User: How does a nanobody grip a mostly helical surface where leucines and alanines, which favor burial, lie beside glutamate and glutamines, which need water or hydrogen-bond partners? The target is a DUF1398 domain-containing protein from Pseudomonadota.

Target: MDYRRGETTYYFANGSSIRHVFETDEALIAADFDAKLIQEAILAAQSGQVMYPLFKALTFQAGCIGYHVWISGKNVQYFGRLGESHTEKFPV

Starting nanobody: QVQLQESGGGLVQAGGSLRLSCAASAASSNIILMGWYRQAPGKERAAAAAATSGGLTAAADSVKGRFTISRDNAKNTVYLQMNSLKPEDTAVYYCAAAELNEGLSSYWGQGTQVTVSS

Predicted structure:
């Protein structure tokens, strides 16, 4: 079965959440999750030189299929197909 | 400080090709990102393609399949191969780099004009 769905979920302080499920070409998402490459994509975005569409494409090449944004916890959890994860804190 | 030296811009007929080069002058710098950005008349600067030091690459949807970014980490040099050029690709193309040292620093080139005539 060719699984081509990714997701992004935002968790807010009041206990609500917004989940976005999107289809993507699975060929664009690397088979292996690489937390070091995820960190590189995040640094590229933090530099201000990479905006959301390119950022998402970079994370796909690092094996990321989605992420959870924890507003109260001030972090983002990036995850891969096998339940791998990498957590980044919000910039201070 | 990182200095960026761009080359390869110019005037080309529609359907033609150009190759942009940008070298970063930094013998010991940790340049985690290099890329090409463009600004067409009356528009905001937008990323065309970017490459990380770890080998991640991405290109904007408007240039996918036509532009290819590559990077030589040993030379801190990034290349943009632009094929099947269209008049709408006319823009000033800027090389950019992000350096990670104690923190993140961004550097931008002066820009090079690419003009695609019909």

Advisor: It has to cover the nonpolar groups without stranding the polar ones. All structures and outcomes here are computed predictions, not measurements, and numbering is sequential along each chain. Initially, the binder's CDR2 loop meets target Leu37, Glu40, Leu58, Gln61 and Ala62, while CDR1, CDR3 and framework Tyr37 meet the stretch from target Leu43 to Val50.

User: In the first trial, would Leu56Pro bind better or worse than the start?

Advisor: Far worse, by prediction. Binder Leu56, in CDR2, rests against target Leu37, Leu58, Gln61 and Ala62, and the proline variant has no reliable placement. Proline probably reaches less of this patch and may distort the loop.

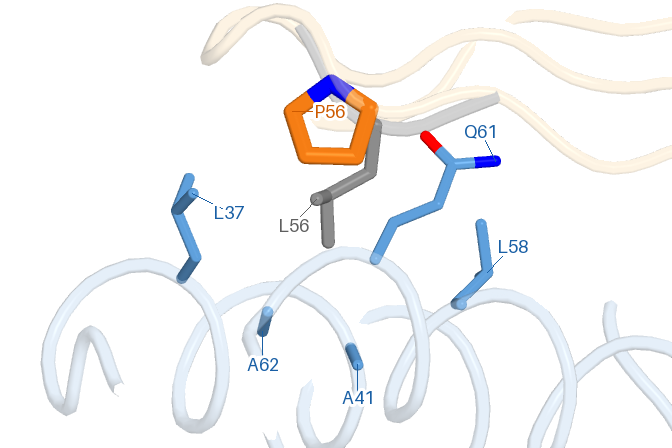
Leu56Pro overlaid on the earlier pose, with the old side chain gray, the new one orange and target residues, including Leu37 and Leu58, blue. These views use one predicted model apiece and draw its polar contacts as dashes; the description keeps to bonds found in a majority of the models.

User: What is the expected effect of Ala96Gly?

Advisor: It is expected to enhance binding, and this becomes the best design so far. Either residue at this CDR3 position only grazes target Gln49. Elsewhere, binder Ala47 meets target Leu54 and binder Tyr107's backbone hydrogen-bonds to Gln49, while binder Leu33 loses its packing and Ser106 its hydrogen bond with that glutamine. Glycine may help indirectly, by letting the loop settle differently.

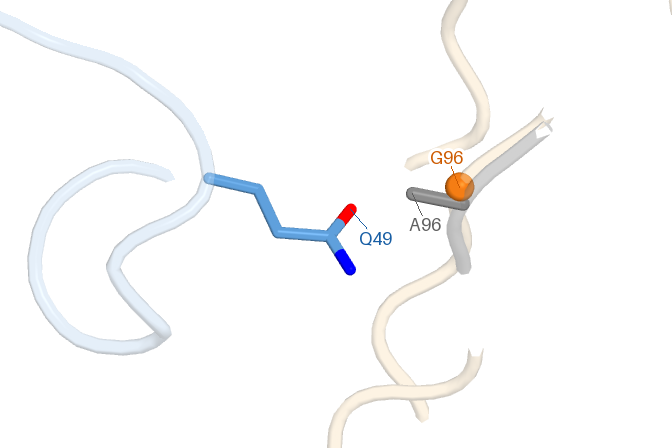
Ala96Gly beside target Gln49.

User: Suppose someone swaps in Ala58Pro. Is that an upgrade?

Advisor: No, a predicted downgrade. In CDR2, proline keeps alanine's contact with target Leu58 and adds Leu54. Binder Ser106 regains its bond to target Gln49, but binder Leu56 loses target Ala62. Proline's backbone restrictions may outweigh the added contacts.

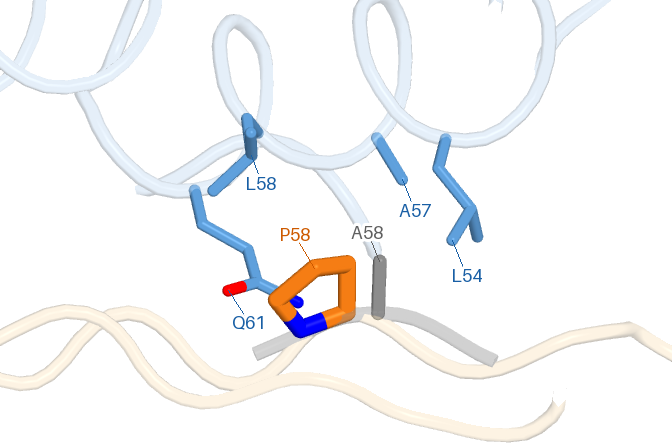
Ala58Pro with target Leu54, Ala57, Leu58 and Gln61.

User: Would Leu33Phe/Ala50Ser/Gly54Asp/Tyr107His bind better or worse than the best design so far?

Advisor: The prediction is far worse. Beforehand, binder Leu33 touches target Ala44 and Val50, and the backbones of binder Gly54 and Tyr107 bond to target Glu40 and Gln49, respectively. Afterward, no dependable pose emerges. Aspartate near Glu40 could be repelled, but no single mutation can be blamed.

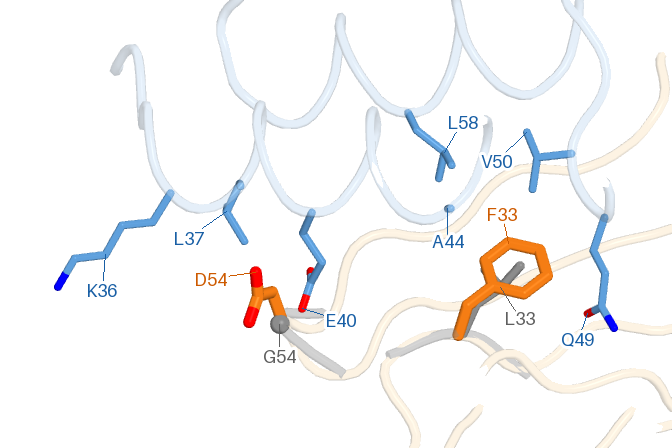
Leu33Phe and Gly54Asp overlaid on the earlier pose, near target Glu40, Ala44, Gln49 and Val50.

User: What should Ser106Asp do to binding?

Advisor: It is expected to have essentially no effect, so serine stays. This CDR3 residue trades a hydrogen bond to target Ser47's backbone for one to target Gln49. Binder Leu33 regains Gln49, but the contacts that binder Ala47 and Tyr107 gained earlier disappear. The exchanges plausibly cancel.

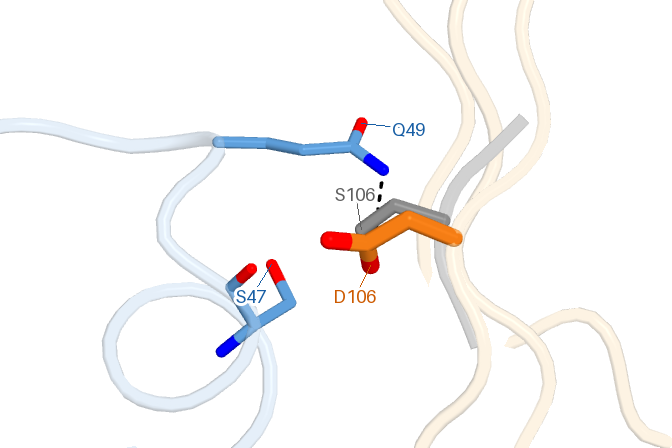
Ser106Asp with target Ser47 and Gln49.

User: Would Ala50Val be an upgrade?

Advisor: Yes, a predicted upgrade, and it is carried forward alongside Ala96Gly. Binder Ala50, in CDR2, scarcely reaches target Val50, whereas valine nestles against target Val50, Leu54 and Leu58. Its extra methyl groups probably fill space over this hydrophobic patch, outweighing the loss of binder Ala47's contact with Leu54 and binder Tyr107's bond to target Gln49.

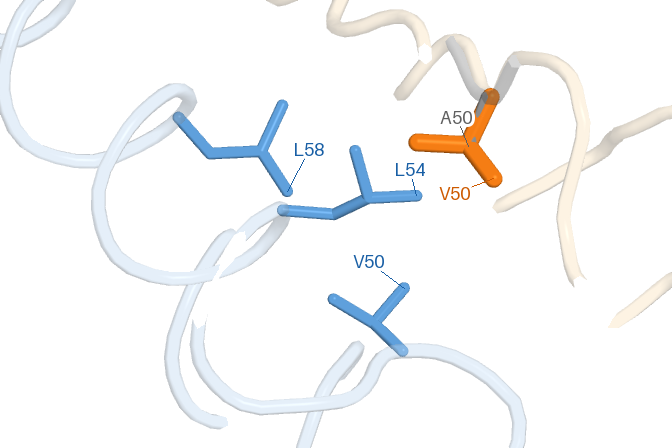
Ala50Val facing target Val50, Leu54 and Leu58.

User: Does Leu33Lys bind better or worse than that design?

Advisor: Worse, as modelled. In CDR1, lysine keeps leucine's contacts with target Ala44 and Val50 and adds a hydrogen bond to target Gln49, but binder Val50 parts from target Val50. The new bond may not repay placing a charge against nonpolar surface.

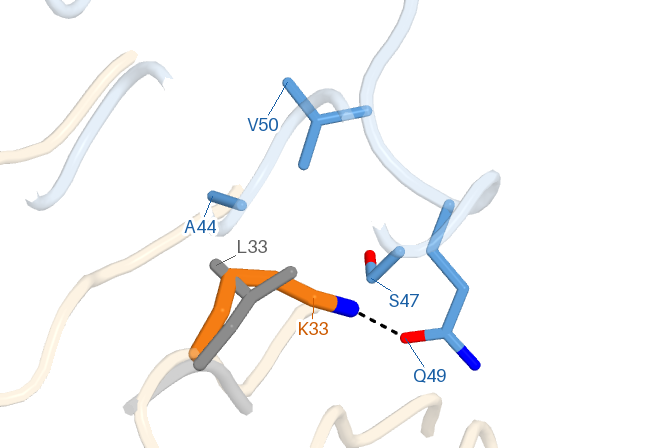
Leu33Lys with target Ala44, Ser47, Gln49 and Val50.

User: What effect is expected from Ile32Val?

Advisor: Little or no change in predicted binding, and isoleucine remains. Both CDR1 side chains lean on target Leu43, and binder Leu33 picks up target Gln49. Isoleucine's extra carbon seems dispensable.

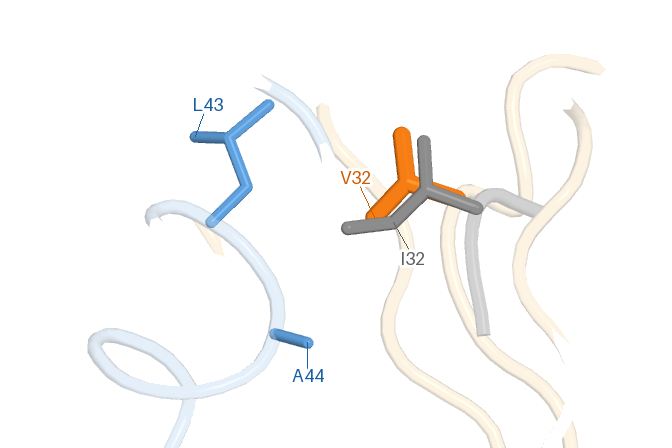
Ile32Val beside target Leu43 and Ala44.

User: Suppose the next trial is Leu56Tyr. Is that an upgrade?

Advisor: No, a large predicted downgrade. Leucine's fit against target Leu37, Leu58, Gln61 and Ala62 gives way to a complex that cannot be placed with confidence. The ring and its hydroxyl are probably too bulky for that space.

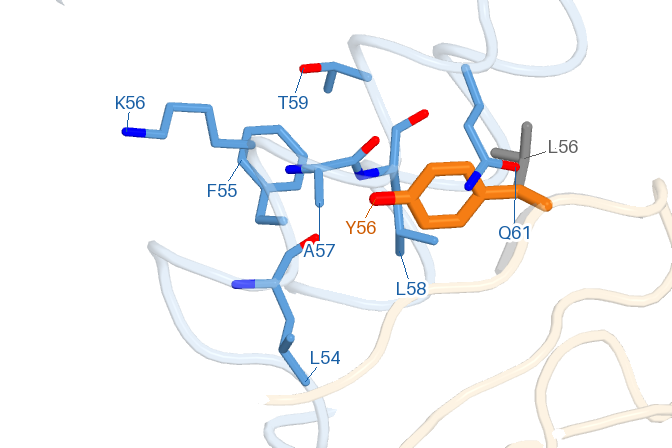
Leu56Tyr overlaid on the earlier pose, near target Leu54, Ala57, Leu58 and Gln61.

User: Would Ser106Pro bind better or worse?

Advisor: Neither; it is predicted to be about the same and is not kept. Lacking a hydroxyl, proline gives up the bond to target Ser47's backbone and lies against target Gln49. Binder Leu100 gains target Leu43, while binder Tyr37 loses a bond to Gln49. Serine's hydrogen bond again appears replaceable.

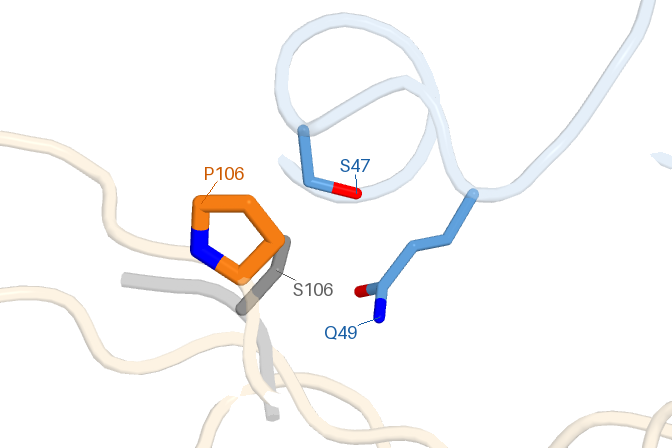
Ser106Pro with target Ser47 and Gln49.

User: What is the expected effect of Leu56Ile?

Advisor: Binding is expected to hold about level, so leucine stays. Isoleucine still covers target Leu37, Leu58 and Gln61, though it misses Ala62 and binder Thr57 loses its backbone bond to Gln61. Unlike proline or tyrosine, it matches leucine in size as well as greasiness, which probably explains the tolerance.

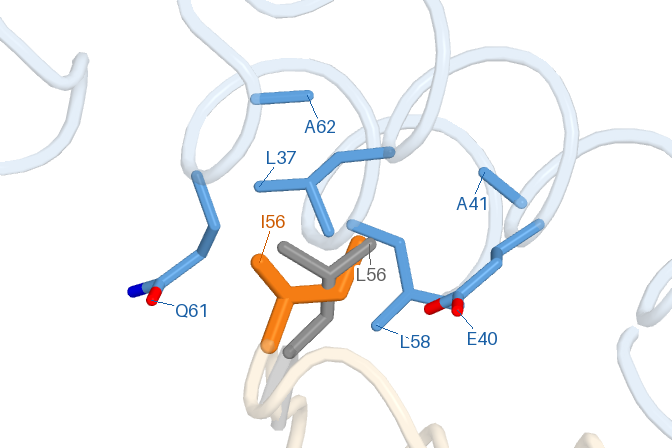
Leu56Ile among target Leu37, Leu58, Gln61 and Ala62.

User: Is swapping in Leu33Tyr an upgrade?

Advisor: No, a computed downgrade. Tyrosine retains target Ala44 and Val50 and hydrogen-bonds to target Ser47 and Gln49, while binder Tyr107 regains its backbone bond. However, binder Tyr37 loses a bond to Gln49, binder Ser106 loses its bond to Ser47, and the two Val50 residues separate. The ring seems to gain contacts at its neighbors' expense.

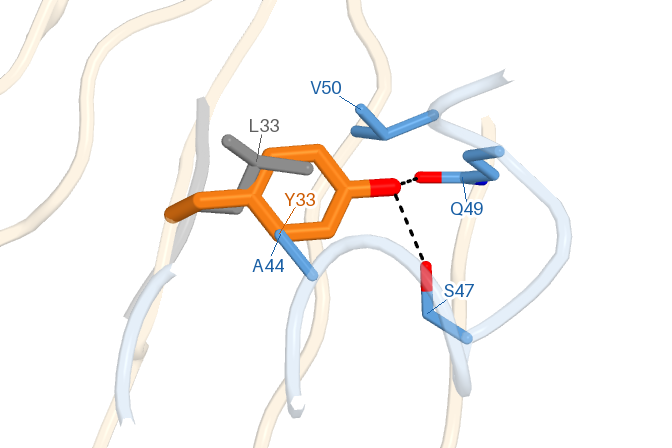
Leu33Tyr with target Ala44, Ser47, Gln49 and Val50.

User: Would Ser53Arg bind better or worse than the best design so far?

Advisor: Neither; predicted binding is about the same, and serine is retained. Binder Ser53, in CDR2, hydrogen-bonds to target Glu40, whereas arginine only brushes it. Opposite charges do not guarantee a salt bridge, and the serine bond appears to contribute little.

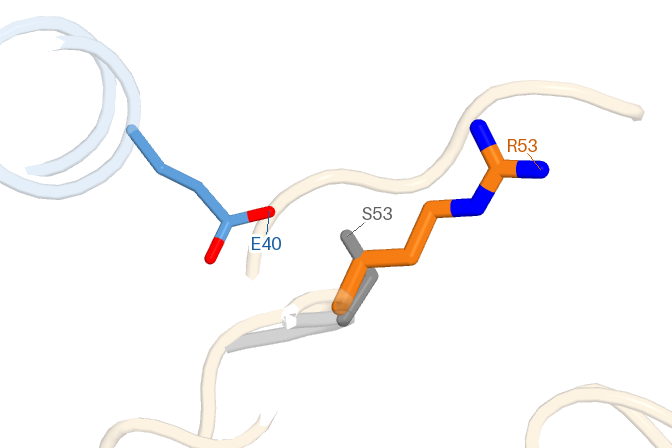
Ser53Arg beside target Glu40.

User: What is expected of Leu33Ile/Ala58Ser/Ser106Gly/Tyr107Lys?

Advisor: It is expected to diminish binding greatly. Binder Ile33 keeps leucine's partners and adds target Gln49, and binder Ser58 keeps target Leu54 and Leu58 while bonding to Leu54's backbone. Binder Gly106 loses the bond to target Ser47, and Lys107, like tyrosine, hardly meets Gln49. These contacts do not explain so large a drop.

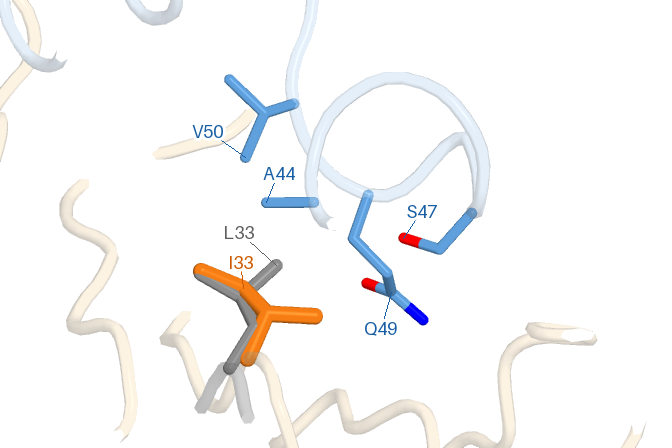
Leu33Ile with target Ala44, Ser47, Gln49 and Val50.

User: Suppose Leu56Arg goes in. Is that an upgrade?

Advisor: No, a steep downgrade in predicted binding. The variant has no trustworthy bound arrangement. Where leucine covers the largely nonpolar patch around target Leu37 and Leu58, arginine brings a long, charged side chain that is presumably costly to bury.

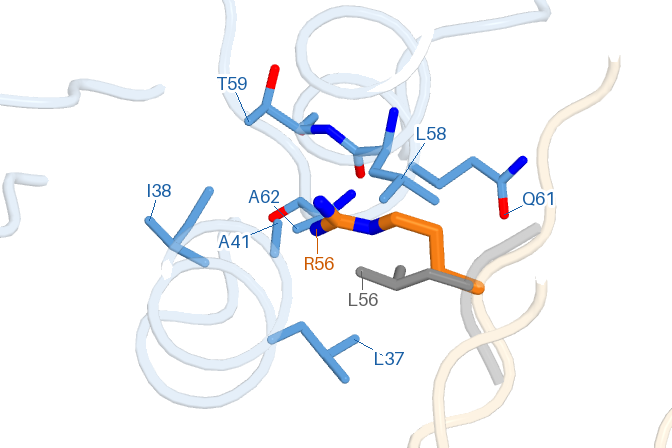
Leu56Arg overlaid on the earlier pose, near target Leu37, Leu58, Gln61 and Ala62.

User: Does Gly55Ala bind better or worse?

Advisor: Neither, according to the prediction, and glycine stays. Binder Gly55, in CDR2, skims target Glu40 and Gln61, and alanine skims only Gln61. The added methyl apparently finds little to cover.

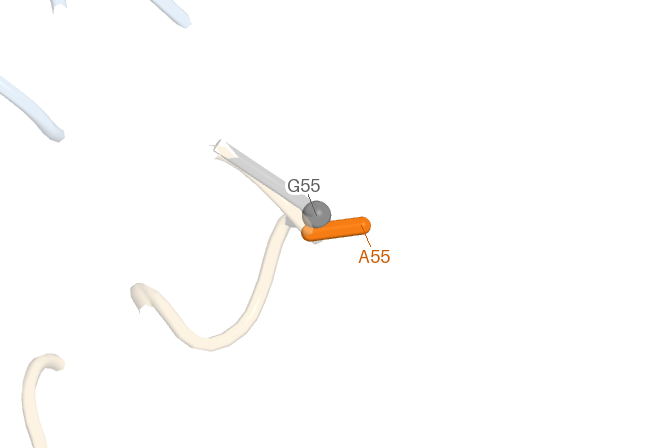
Gly55Ala, with no target residue close enough to be drawn.

User: What should Leu56Glu/Thr57Lys/Ala97Gly/Leu104Ile do?

Advisor: It is expected to weaken binding sharply. Beforehand, binder Leu56 covers its patch, Thr57 bonds to target Gln61, Ala97's backbone bonds to target Gln49, and Leu104 lies against target Leu43, Gln46 and Ser47. The variant cannot be reliably positioned. A penalty for charge at binder position 56 would fit the arginine trial, but glutamate is not tested alone.

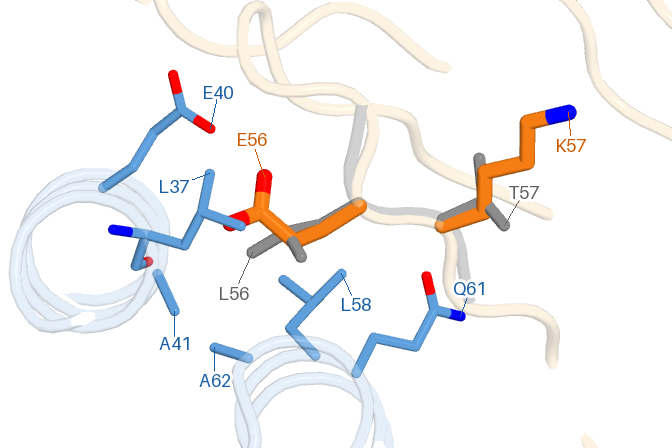
Leu56Glu and Thr57Lys overlaid on the earlier pose, near target Leu37, Glu40, Leu58 and Gln61.

User: Would Leu33Asn/Thr52Leu/Ser53Arg/Glu99Val be an upgrade?

Advisor: Yes, a predicted upgrade, and all four mutations are kept. In CDR2, Leu52 gives up threonine's hydrogen bond to target Glu40 but still touches Glu40 and Leu58 and adds target Ala41. Binder Asn33 keeps target Ala44, leaves target Val50 and hydrogen-bonds to target Gln49. Binder Arg53 only grazes Glu40, and position 99, in CDR3, has no lasting target contact before or after.

Elsewhere, binder Ile32 gains Glu40 and binder Ala98's backbone bonds to Gln49. Binder Tyr37 loses a bond to Gln49, and binder Val50 and Leu56 lose target Leu58 and Ala62, respectively. Broader packing at 52 and a compact amide at 33 are plausible contributors, but only Ser53Arg has been tried alone, with little effect.

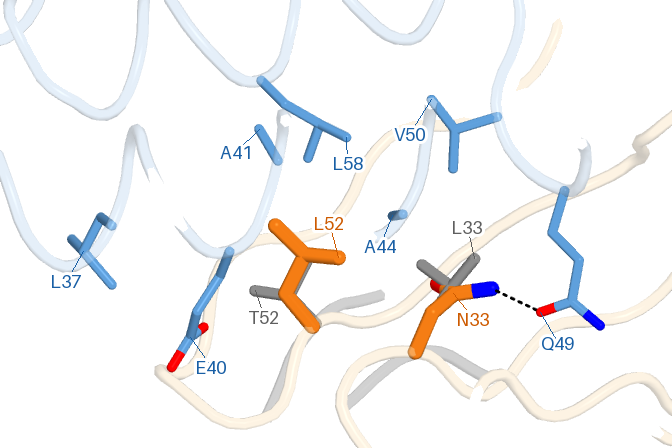
Thr52Leu and Leu33Asn with target Glu40, Ala41, Ala44, Gln49 and Leu58.

User: Which design is best overall?

Advisor: The one carrying Leu33Asn/Ala50Val/Thr52Leu/Ser53Arg/Ala96Gly/Glu99Val. It is predicted to bind far better than the start, though confidence in its modelled interface is moderate.

Final nanobody: QVQLQESGGGLVQAGGSLRLSCAASAASSNIINMGWYRQAPGKERAAAAVALRGGLTAAADSVKGRFTISRDNAKNTVYLQMNSLKPEDTAVYYCGAAVLNEGLSSYWGQGTQVTVSS

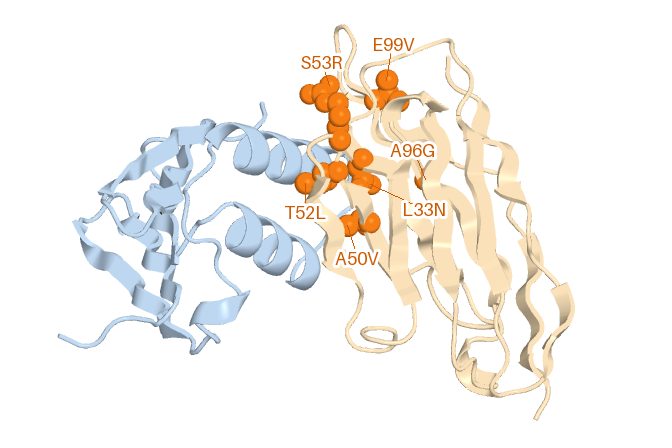
The whole final complex, with the target pale blue, the binder pale orange and side chains that differ from the start as orange spheres.

User: What does this target want from a binder?

Advisor: The predictions favor medium-sized aliphatic side chains over its hydrophobic surface: leucine or isoleucine at binder position 56, against target Leu37 and Leu58, and valine at binder position 50, against target Val50 and Leu54. Binder Leu52 fits that pattern, though its support comes from a combined trial. Binder Leu104 and either isoleucine or valine at 32 cover target Leu43.

The favored design also surrounds target Gln49 with hydrogen bonds, from binder Asn33, Tyr37 and the backbones of Ala97 and Ala98, with glycine preferred to alanine nearby at 96. Binder positions 53, 55 and 106 tolerate the single mutations tried.

The predictions argue against proline, tyrosine or arginine at binder position 56, proline at 58, and lysine or tyrosine at 33. On this surface, an extra hydrogen bond seems a poor trade when the side chain supplying it disturbs neighboring contacts.